Side-chain edits in a minibinder against HypB

The target is HypB, a bacterial hydrogenase maturation factor that helps deliver nickel to hydrogenases. The binder is a 64-residue minibinder with two helices.

Target sequence: MCQTCGCGGHRASDSETVTVLENLLAENDRVASHVREHFNQHGVLAVNLMSSPGSGKTALLEATVKALPAGVRAAVVVGDLETENDADRIRRHGVPAVQITTGVTCHLDAVMVHDALHDLSLADIDILFIENVGNLVCPADFDLGHHKNVVLLSVTEGDDKPEKYPVMFRASDLVLVTKADLLPFIEEFDPERARRSIARVRGEGAVVDVSSKKGEGMAAWADWLVSQLADLRRQYPKDGKAHGHSHDHDEVAADHSHVHEHDHAHGHHHHHHEHGHSHA

Starting binder: RTLEETIQDLKNQTESFEEFLEEQMERAKKLSEEKKEALAADLALHSLIHEKYLAKTVEDYLAQ

Predicted complex (target, then binder):
Amino acid sequence: MCQTCGCGGHRASDSETVTVLENLLAENDRVASHVREHFNQHGVLAVNLMSSPGSGKTALLEATVKALPAGVRAAVVVGDLETENDADRIRRHGVPAVQITTGVTCHLDAVMVHDALHDLSLADIDILFIENVGNLVCPADFDLGHHKNVVLLSVTEGDDKPEKYPVMFRASDLVLVTKADLLPFIEEFDPERARRSIARVRGEGAVVDVSSKKGEGMAAWADWLVSQLADLRRQYPKDGKAHGHSHDHDEVAADHSHVHEHDHAHGHHHHHHEHGHSHA
Amino acid sequence: RTLEETIQDLKNQTESFEEFLEEQMERAKKLSEEKKEALAADLALHSLIHEKYLAKTVEDYLAQ
């Protein structure tokens, strides 16, 4: 029983179908790479939030906005099959938000994210949250141009979910155990068993218990986010540390620039002219 | 990671994908014919990705 999806197997016609599908995945990945370049250029940390339906992603985001340090500006892109108003909830906190309606798909893709960026100003954002569709299978399948995968595991869902959905949890950079304030009332969820289940699937990695309602663990979550943002900005530093000023001549020339492709003869890319760090 | 753990991981990946397909069957019953075609194309893509994940799981075992 090698196939349950109806693909049939590994015939010659299957080979032609596989090639077309691989080209579609390659196109998503190409767009995702361009989206990631935009995030990197603006120093924006993009975080993909994945969970089952009803796990509290929107409530977590509302609490996260309150927990982030005052100088850290957030925005949200919402993909949702279940409600059309999650973006409105986020906007009530003064945070830019864009709603994506996914139609029949159970996930976001890179084109959807790219298009949503037209309604945002990346220059004014430090962290972009992508609230993915509530599903423990599909959202793990697509690169959106994001930097980090965060998977929510609500205590109400049971501590055996990581082993049941190994692909999702294996892809996670952080697991948030949500609704942790309910633990005294939930006999079926053992936090230590959940951690062992996650470790068996993913290996060692970050797990944080949080309660959006009570605020427990929100500081640790916010610290993790700020740390990831700092790491990103170390990997992709901007040229010319002007105090709050864009140092690039034009947006077009920002990466490579002309006249000051210095280091060398003129005209070499920053990596331009330069040999060294003149650009980042 | 042992071979037994690898086989169990493959089994779990297969079971979760089968549950996902059952959920899509229920959604499909409520869709227009045009939307059924869009869903089928999306499922073909997820099936390819699922096969790649299964292969990756075994490759990781062999590479250790």
């Amino acid at each position: 029983m090698c196939q349950t999806c109806g693909c049939g197997g590994h015939r010659a016609s299957d080979s032609e179908t596989v090639t077309v599908l691989e080209n579609l995945l390659a196109e998503n990945d190409r767009v995702a790479s361009h989206v990631r370049e935009h995030f990197n250029q603006h120093g924006v940390l993009a975080v993909n939030l994945m969970s089952s339906p009803g796990s509290g992603k929107t409530a977590l985001l509302e609490a996260t906005v309150k927990a982030l340090p005052a100088g850290v500006r957030a925005a949200v892109v919402v993909g949702d099959l279940e409600t059309e108003n999650d973006a409105d909830r986020i906007r009530r906190h003064g945070v830019p938000a864009v709603q994506i309606t996914t139609g029949v798909t159970c996930h976001l893709d890179a084109v959807m994210v790219h298009d949503a960026l037209h309604d945002l100003s990346l220059a004014d954002i430090d962290i972009l949250f992508i609230e993915n569709v509530g599903n423990l299978v599909c959202p793990a399948d697509f690169d959106l141009g994001h930097h980090k995968n965060v998977v929510l595991l609500s205590v109400t869902e049971g501590d055996d979910k990581p082993e049941k959905y190994p692909v999702m949890f294996r892809a996670s950079d952080l697991v948030l155990v949500t609704k942790a304030d309910l633990l005294p009332f939930i006999e079926e969820f053992d936090p230590e068993r959940a951690r062992r289940s996650i470790a068996r699937v993913r290996g060692e990695g970050a797990v944080v218990d949080v309660s959006s309602k009570k605020g427990e663990g929100m500081a640790a979550w916010a610290d993790w986010l700020v740390s990831q943002l700092a790491d990103l900005r170390r990997q992709y530093p901007k040229d010319g540390k002007a105090h709050g000023h864009s140092h690039d001549h034009d947006e077009v020339a920002a990466d490579h620039s002309h006249v000051h492709e210095h280091d060398h003869a003129h005209g070499h890319h920053h990596h331009h002219h330069e040999h060294g760090h003149s650009h980042a | 990671r042992t071979l037994e753990e690898t086989i169990q991981d493959l089994k779990n990946q297969t079971e979760s994908f089968e549950e996902f397909l059952e959920e899509q069957m229920e959604r499909a019953k409520k869709l227009s014919e045009e939307k059924k075609e869009a869903l089928a194309a999306d499922l073909a893509l997820h099936s390819l990705i699922h096969e790649k994940y299964l292969a990756k799981t075994v490759e990781d075992y062999l590479a250790q």

The site on HypB spans helices and loops. It includes a helical stretch around Leu21 and Leu25, a loop from Gly103 to His107, a patch from Val137 to Phe142, and a segment from Glu163 to Arg170, with Arg200 nearby. Every structure and binding outcome here is computed, and nothing is measured. Each trial is compared with the parent, meaning the best design so far.

Trial 1. In a word, the prediction for E19D is neutral. Binder Glu19 forms a salt bridge with target Lys164 and a hydrogen bond with Tyr165, and the shorter aspartate keeps only the bridge. The pose also shifts: binder Asn12 and Ser16 gain contacts around target Lys164, while binder Asp42 loses its hydrogen bond to target His107. These changes may offset one another, and the parent stays.

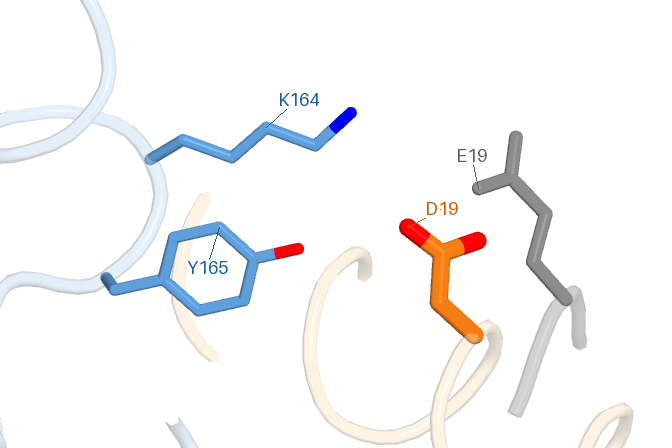
E19D is shown with target Lys164 and Tyr165, with the old side chain gray, the new one orange and target residues blue, as in all close-ups. The close-ups each come from a single predicted structure, whose polar contacts are dashed; the text counts only contacts that most of the models share.

Trial 2. S47Q is evaluated for its effect on binding, and the computed call is favorable. Neither serine nor glutamine holds a steady target contact here, and binder Glu19 loses its hydrogen bond to target Tyr165, so the contacts do not explain the gain. Glutamine generally suits a helix better than serine and may steady helix 2. S47Q is carried forward.

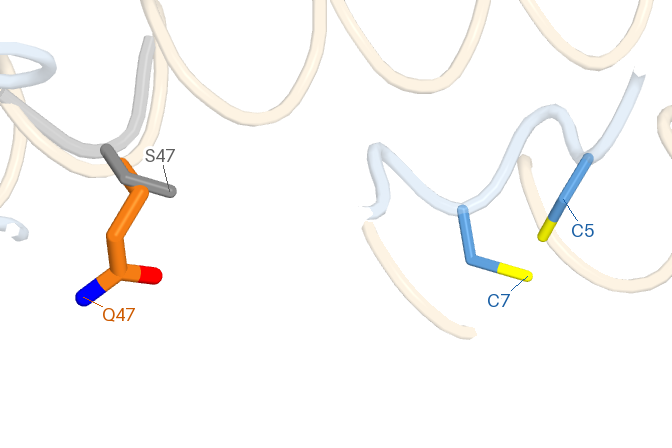
S47Q is shown with target Cys5 and Cys7.

Trial 3. I49V leaves predicted binding about unchanged. Binder Ile49 rests against target Leu25, Asp141 and Phe142, and valine, one carbon smaller, gives up only Phe142. Meanwhile target Val104 gains contact with binder Arg27 and loses it with binder Leu39. A smaller branched hydrophobe seems tolerable, but the edit is not kept.

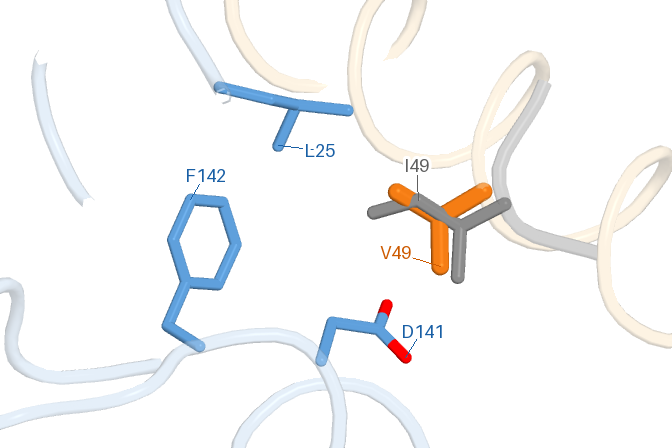
I49V is shown with target Leu25, Asp141 and Phe142.

Trial 4. For the binder carrying K35L, modelled association is strongly disfavored relative to the parent. Binder Lys35, in helix 2, lies against target Val104, whereas the variant cannot be placed reliably on the target. Lysine's flexible stem and charged tip may suit a partly exposed spot better than leucine does, though no new contacts are available to check this. The edit is dropped.

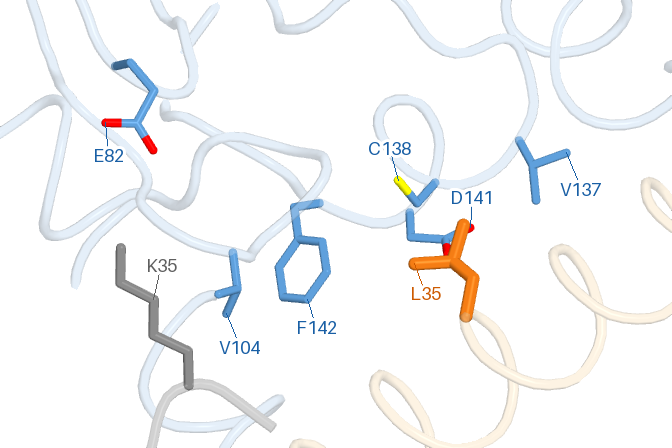
K35L is laid onto the parent's pose, with target Glu82, Val104, Val137, Cys138, Asp141 and Phe142.

Trial 5. The short verdict on N12R+A40L+A44I is far worse predicted binding. Binder Asn12 hydrogen-bonds to the backbone of target Glu163 and touches Pro166; arginine instead leans on Glu163 and forms a salt bridge with it. Binder Ala40 grazes target Gly6 and binder Ala44 meets target Leu21, yet neither larger replacement finds a lasting partner. Binder Asp42, Leu45 and His46 also lose contacts, suggesting that helix 2 sits less well. No single edit can be blamed, and none is kept.

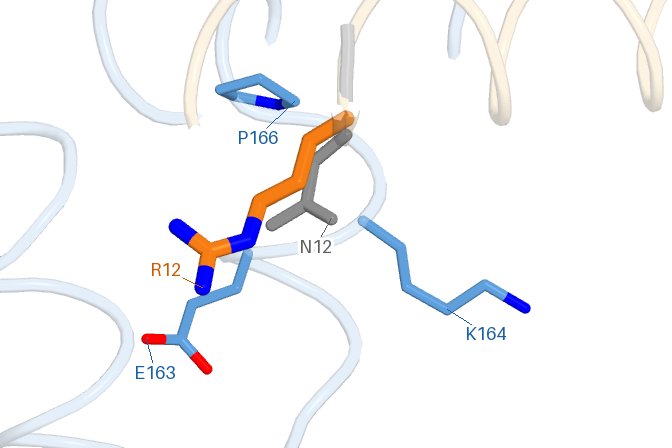
N12R is shown with target Glu163, Lys164 and Pro166.

Trial 6. When R27W is assessed for binding, the computed call is unfavorable. Binder Arg27, in helix 1, lies along target Leu81 and hydrogen-bonds to the backbone of Val104. Tryptophan meets target Glu82 instead, and binder His46 loses its packing against target Asp141. The rigid ring probably cannot reproduce arginine's reach to the loop backbone. The parent keeps Arg27.

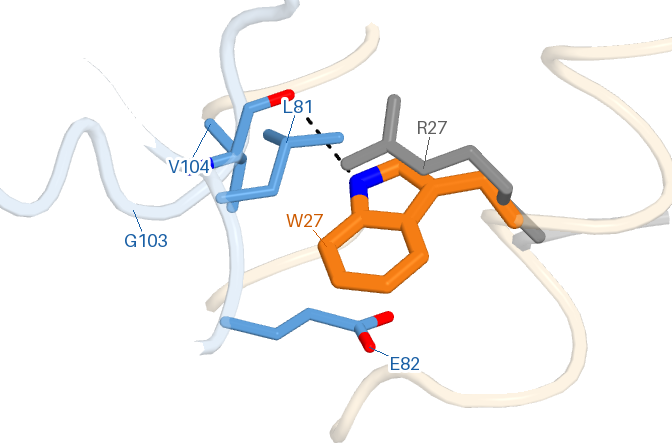
R27W is shown with target Leu81, Glu82, Gly103 and Val104.

Trial 7. L45I is predicted to weaken binding. Binder Leu45 nestles among target Leu21, Leu25 and Phe142, while isoleucine reaches only Leu25. A new hydrogen bond from binder Ser16 to the target Lys164 backbone evidently does not compensate. Isoleucine has leucine's size but branches closer to the backbone, so shape is the likely issue. Leu45 stays.

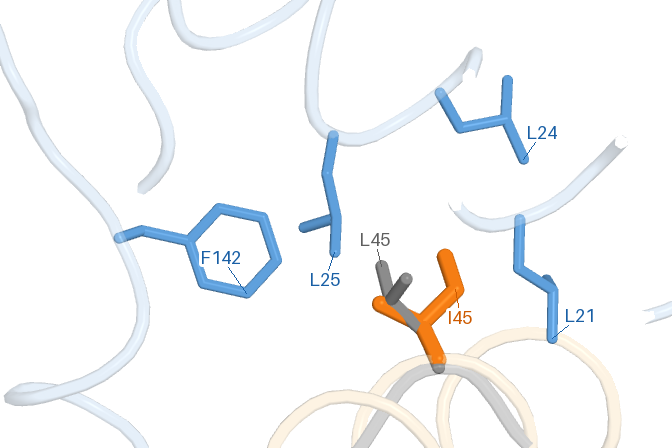
L45I is shown with target Leu21, Leu24, Leu25 and Phe142.

Trial 8. With L39F, modelled association is less favored than with the parent. Binder Leu39 presses against target Val104, which phenylalanine only brushes, although binder Glu19 regains its hydrogen bond to target Tyr165. The same Val104 contact disappears at no clear cost in trial 3, so an awkward fit of the larger ring may matter more than the lost contact. The edit is set aside.

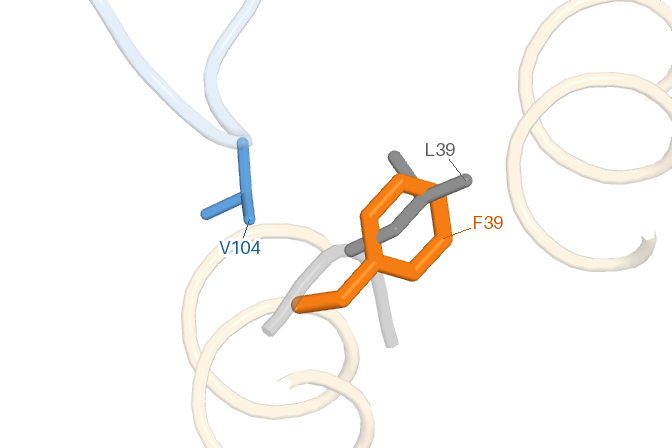
L39F is shown with target Val104.

Trial 9. Summed up in a word, the prediction for D42V is worse. Binder Asp42 sits against target Thr105 and hydrogen-bonds to His107, and valine hardly reaches either. Binder Leu39 also leaves target Val104, while binder Ser16 gains its bond to the target Lys164 backbone. This polar spot seems to prefer a polar partner, although trial 1 suggests that the His107 bond is not the whole explanation. Asp42 remains.

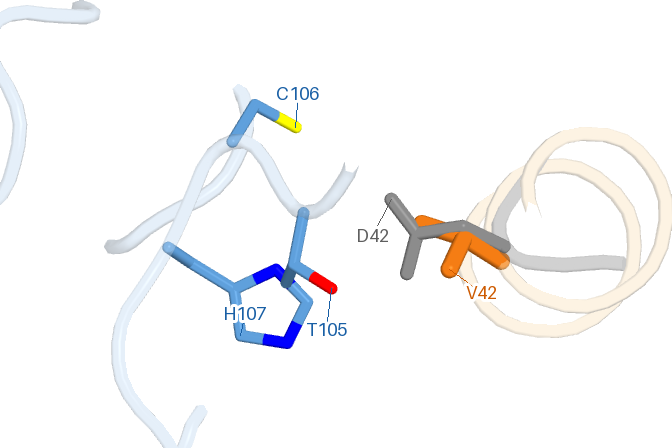
D42V is shown with target Thr105, Cys106 and His107.

Trial 10. The computed call on how Q13N affects binding is unfavorable. Binder Gln13, in helix 1, covers target Pro166 and Val167, while asparagine only skims them. The amide is the same but the side chain is one methylene shorter, which points to reach as the requirement. The parent is unchanged.

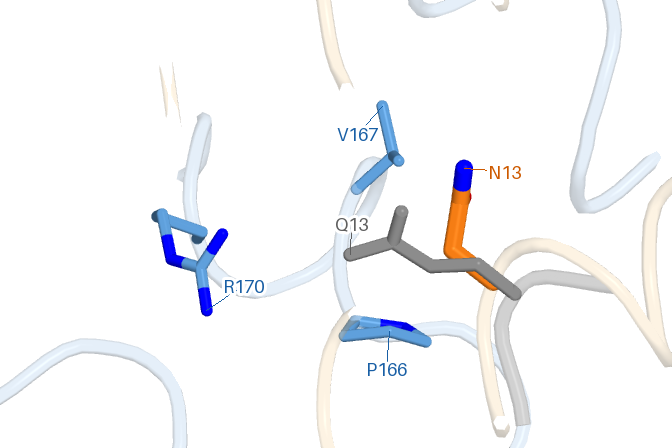
Q13N is shown with target Pro166, Val167 and Arg170.

Trial 11. F17R+K35F+L39A greatly weakens predicted binding. In the parent, binder Phe17 lightly touches target Val137, and binder Lys35 and Leu39 both meet target Val104. The variant has no dependable placement from which to read contacts. The result agrees with the earlier losses at positions 35 and 39, but replacing Phe17 with a charged residue could also disturb the binder's fold. The effects cannot be separated, and all three edits are dropped.

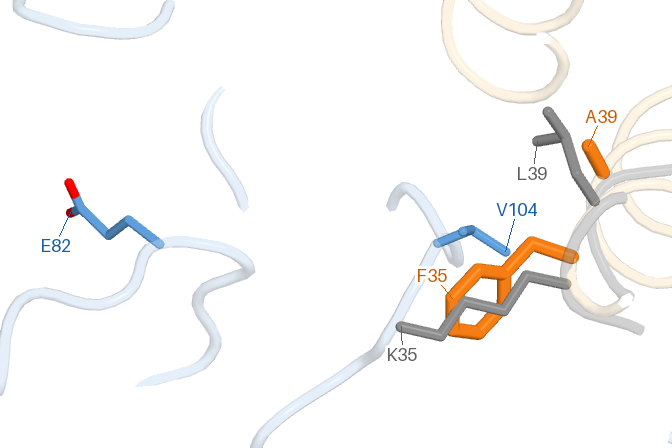
K35F+L39A is shown with target Glu82 and Val104.

Trial 12. For the binder carrying R1D+E23N+L31Y, predicted association is about on par with the parent. Binder Arg1 and Glu23 make only glancing contact with target Arg200 and Asn135, respectively, and their replacements make no steady contact. Tyrosine at binder position 31 meets target Val104 as leucine does, while binder Leu39 loses that contact. These positions appear tolerant, at least in this combination, but the edits are not kept.

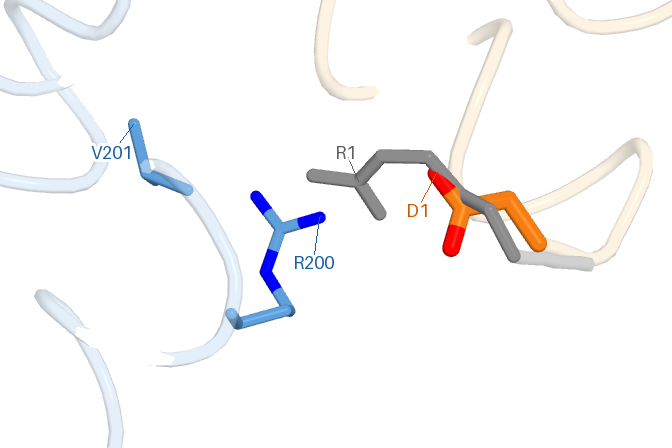
R1D is shown with target Arg200 and Val201.

Trial 13. One word for the predicted effect of Y61F is better. Neither ring, near the end of helix 2, engages the target steadily. The gains appear on helix 1, where binder Asp9 meets target Pro166, and binder Gln13 and Ser16 hydrogen-bond to the backbones of target Val167 and Lys164, respectively. Removing the hydroxyl may act indirectly, by changing how the helices settle together. Y61F joins the parent.

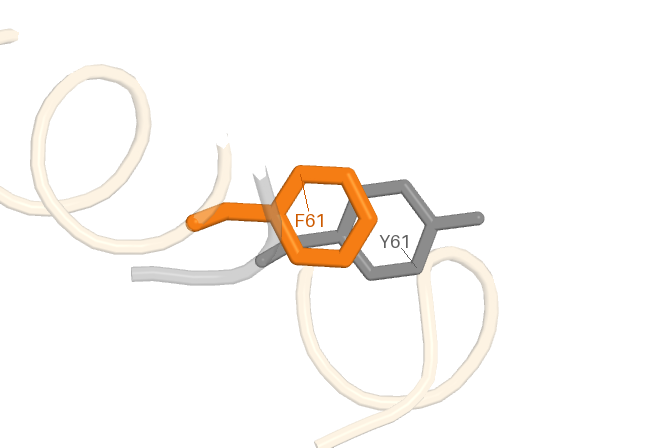
Y61F is shown, with no target residue close enough to draw.

Trial 14. E18M is evaluated for binding, and the modelled call is favorable. Binder position 18 has no stable target contact before or after, so the interface offers no explanation. Methionine favors helices and removes a charge from an acidic stretch of helix 1, which might stabilize the binder itself. E18M is carried forward.

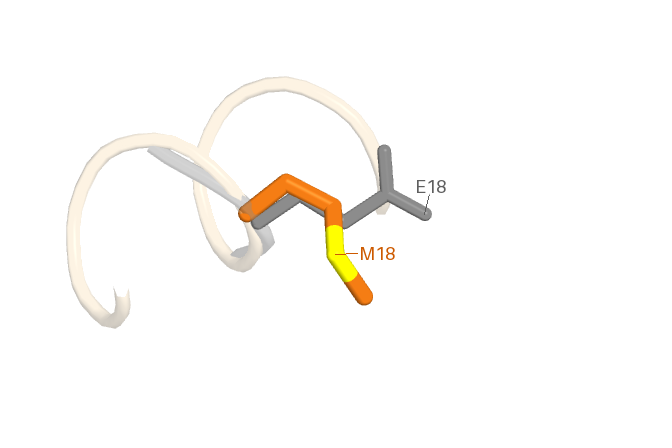
E18M is shown, with no target residue near enough to include.

Trial 15. R1Q+F20V+A28G strengthens predicted binding. In this parent, binder Arg1 lies near the similarly positive target Arg170 and Arg200; neutral glutamine just grazes Arg170 and plausibly relieves repulsion. However, R1D also removes that charge in trial 12, with no net gain alongside its companion edits. Binder Phe20 contacts target Cys106, Val137 and Cys138, and valine retains only Val137. Binder position 28 has no steady target partner as alanine or glycine. The edits are kept together, and none can take the credit alone.

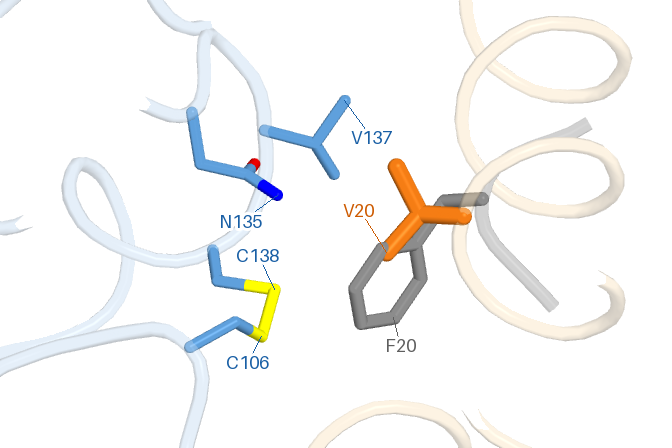
F20V is shown with target Cys106, Asn135, Val137 and Cys138.

The best design overall carries R1Q+E18M+F20V+A28G+S47Q+Y61F. It ranks far above the start in predicted binding, and its interface is modelled with confidence.

Final binder: QTLEETIQDLKNQTESFMEVLEEQMERGKKLSEEKKEALAADLALHQLIHEKYLAKTVEDFLAQ

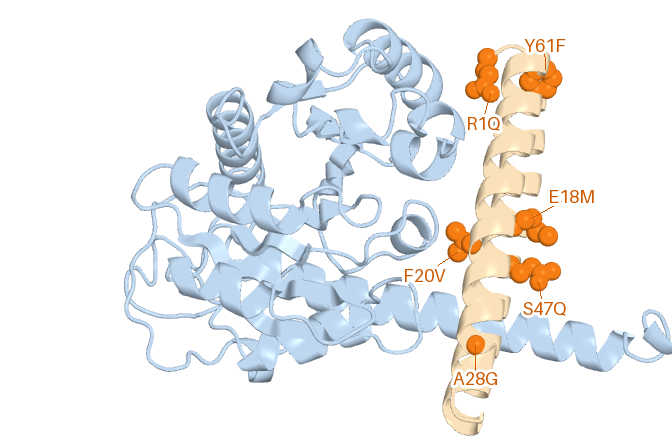
The final complex is shown with the target pale blue, the binder pale orange and the side chains that differ from the start as orange spheres.

Against HypB, the predictions favor a binder whose helix 2 pairs well-shaped hydrophobes with polar anchors. Leucine at binder position 45 fits target Leu21, Leu25 and Phe142, flanked by a small Ala44 and by isoleucine or valine at 49. Binder Asp42 suits target Thr105 and His107, while binder Arg27, Lys35 and Leu39 are the preferred residues around target Val104. On helix 1, Gln13 supplies the length to reach target Pro166 and Val167, and binder Asn12 and Ser16 bond to the neighboring target backbone. Other contacts are present in the model but untested by edits, including binder His46 with target His107 and Asp141, binder Asp9 with target Arg170 and Arg200, and binder Leu48 and Lys52 with target Glu22.

The predictions disfavor aromatic rings at binder positions 27 and 39, hydrophobic replacements at 35 and 42, a shorter side chain at 13, and branching near the backbone at 45. They favor preserving those central residues while adjusting positions with little target contact: glutamine at 47, phenylalanine at 61 and methionine at 18. A neutral Gln1 is favored as part of a set with Val20 and Gly28.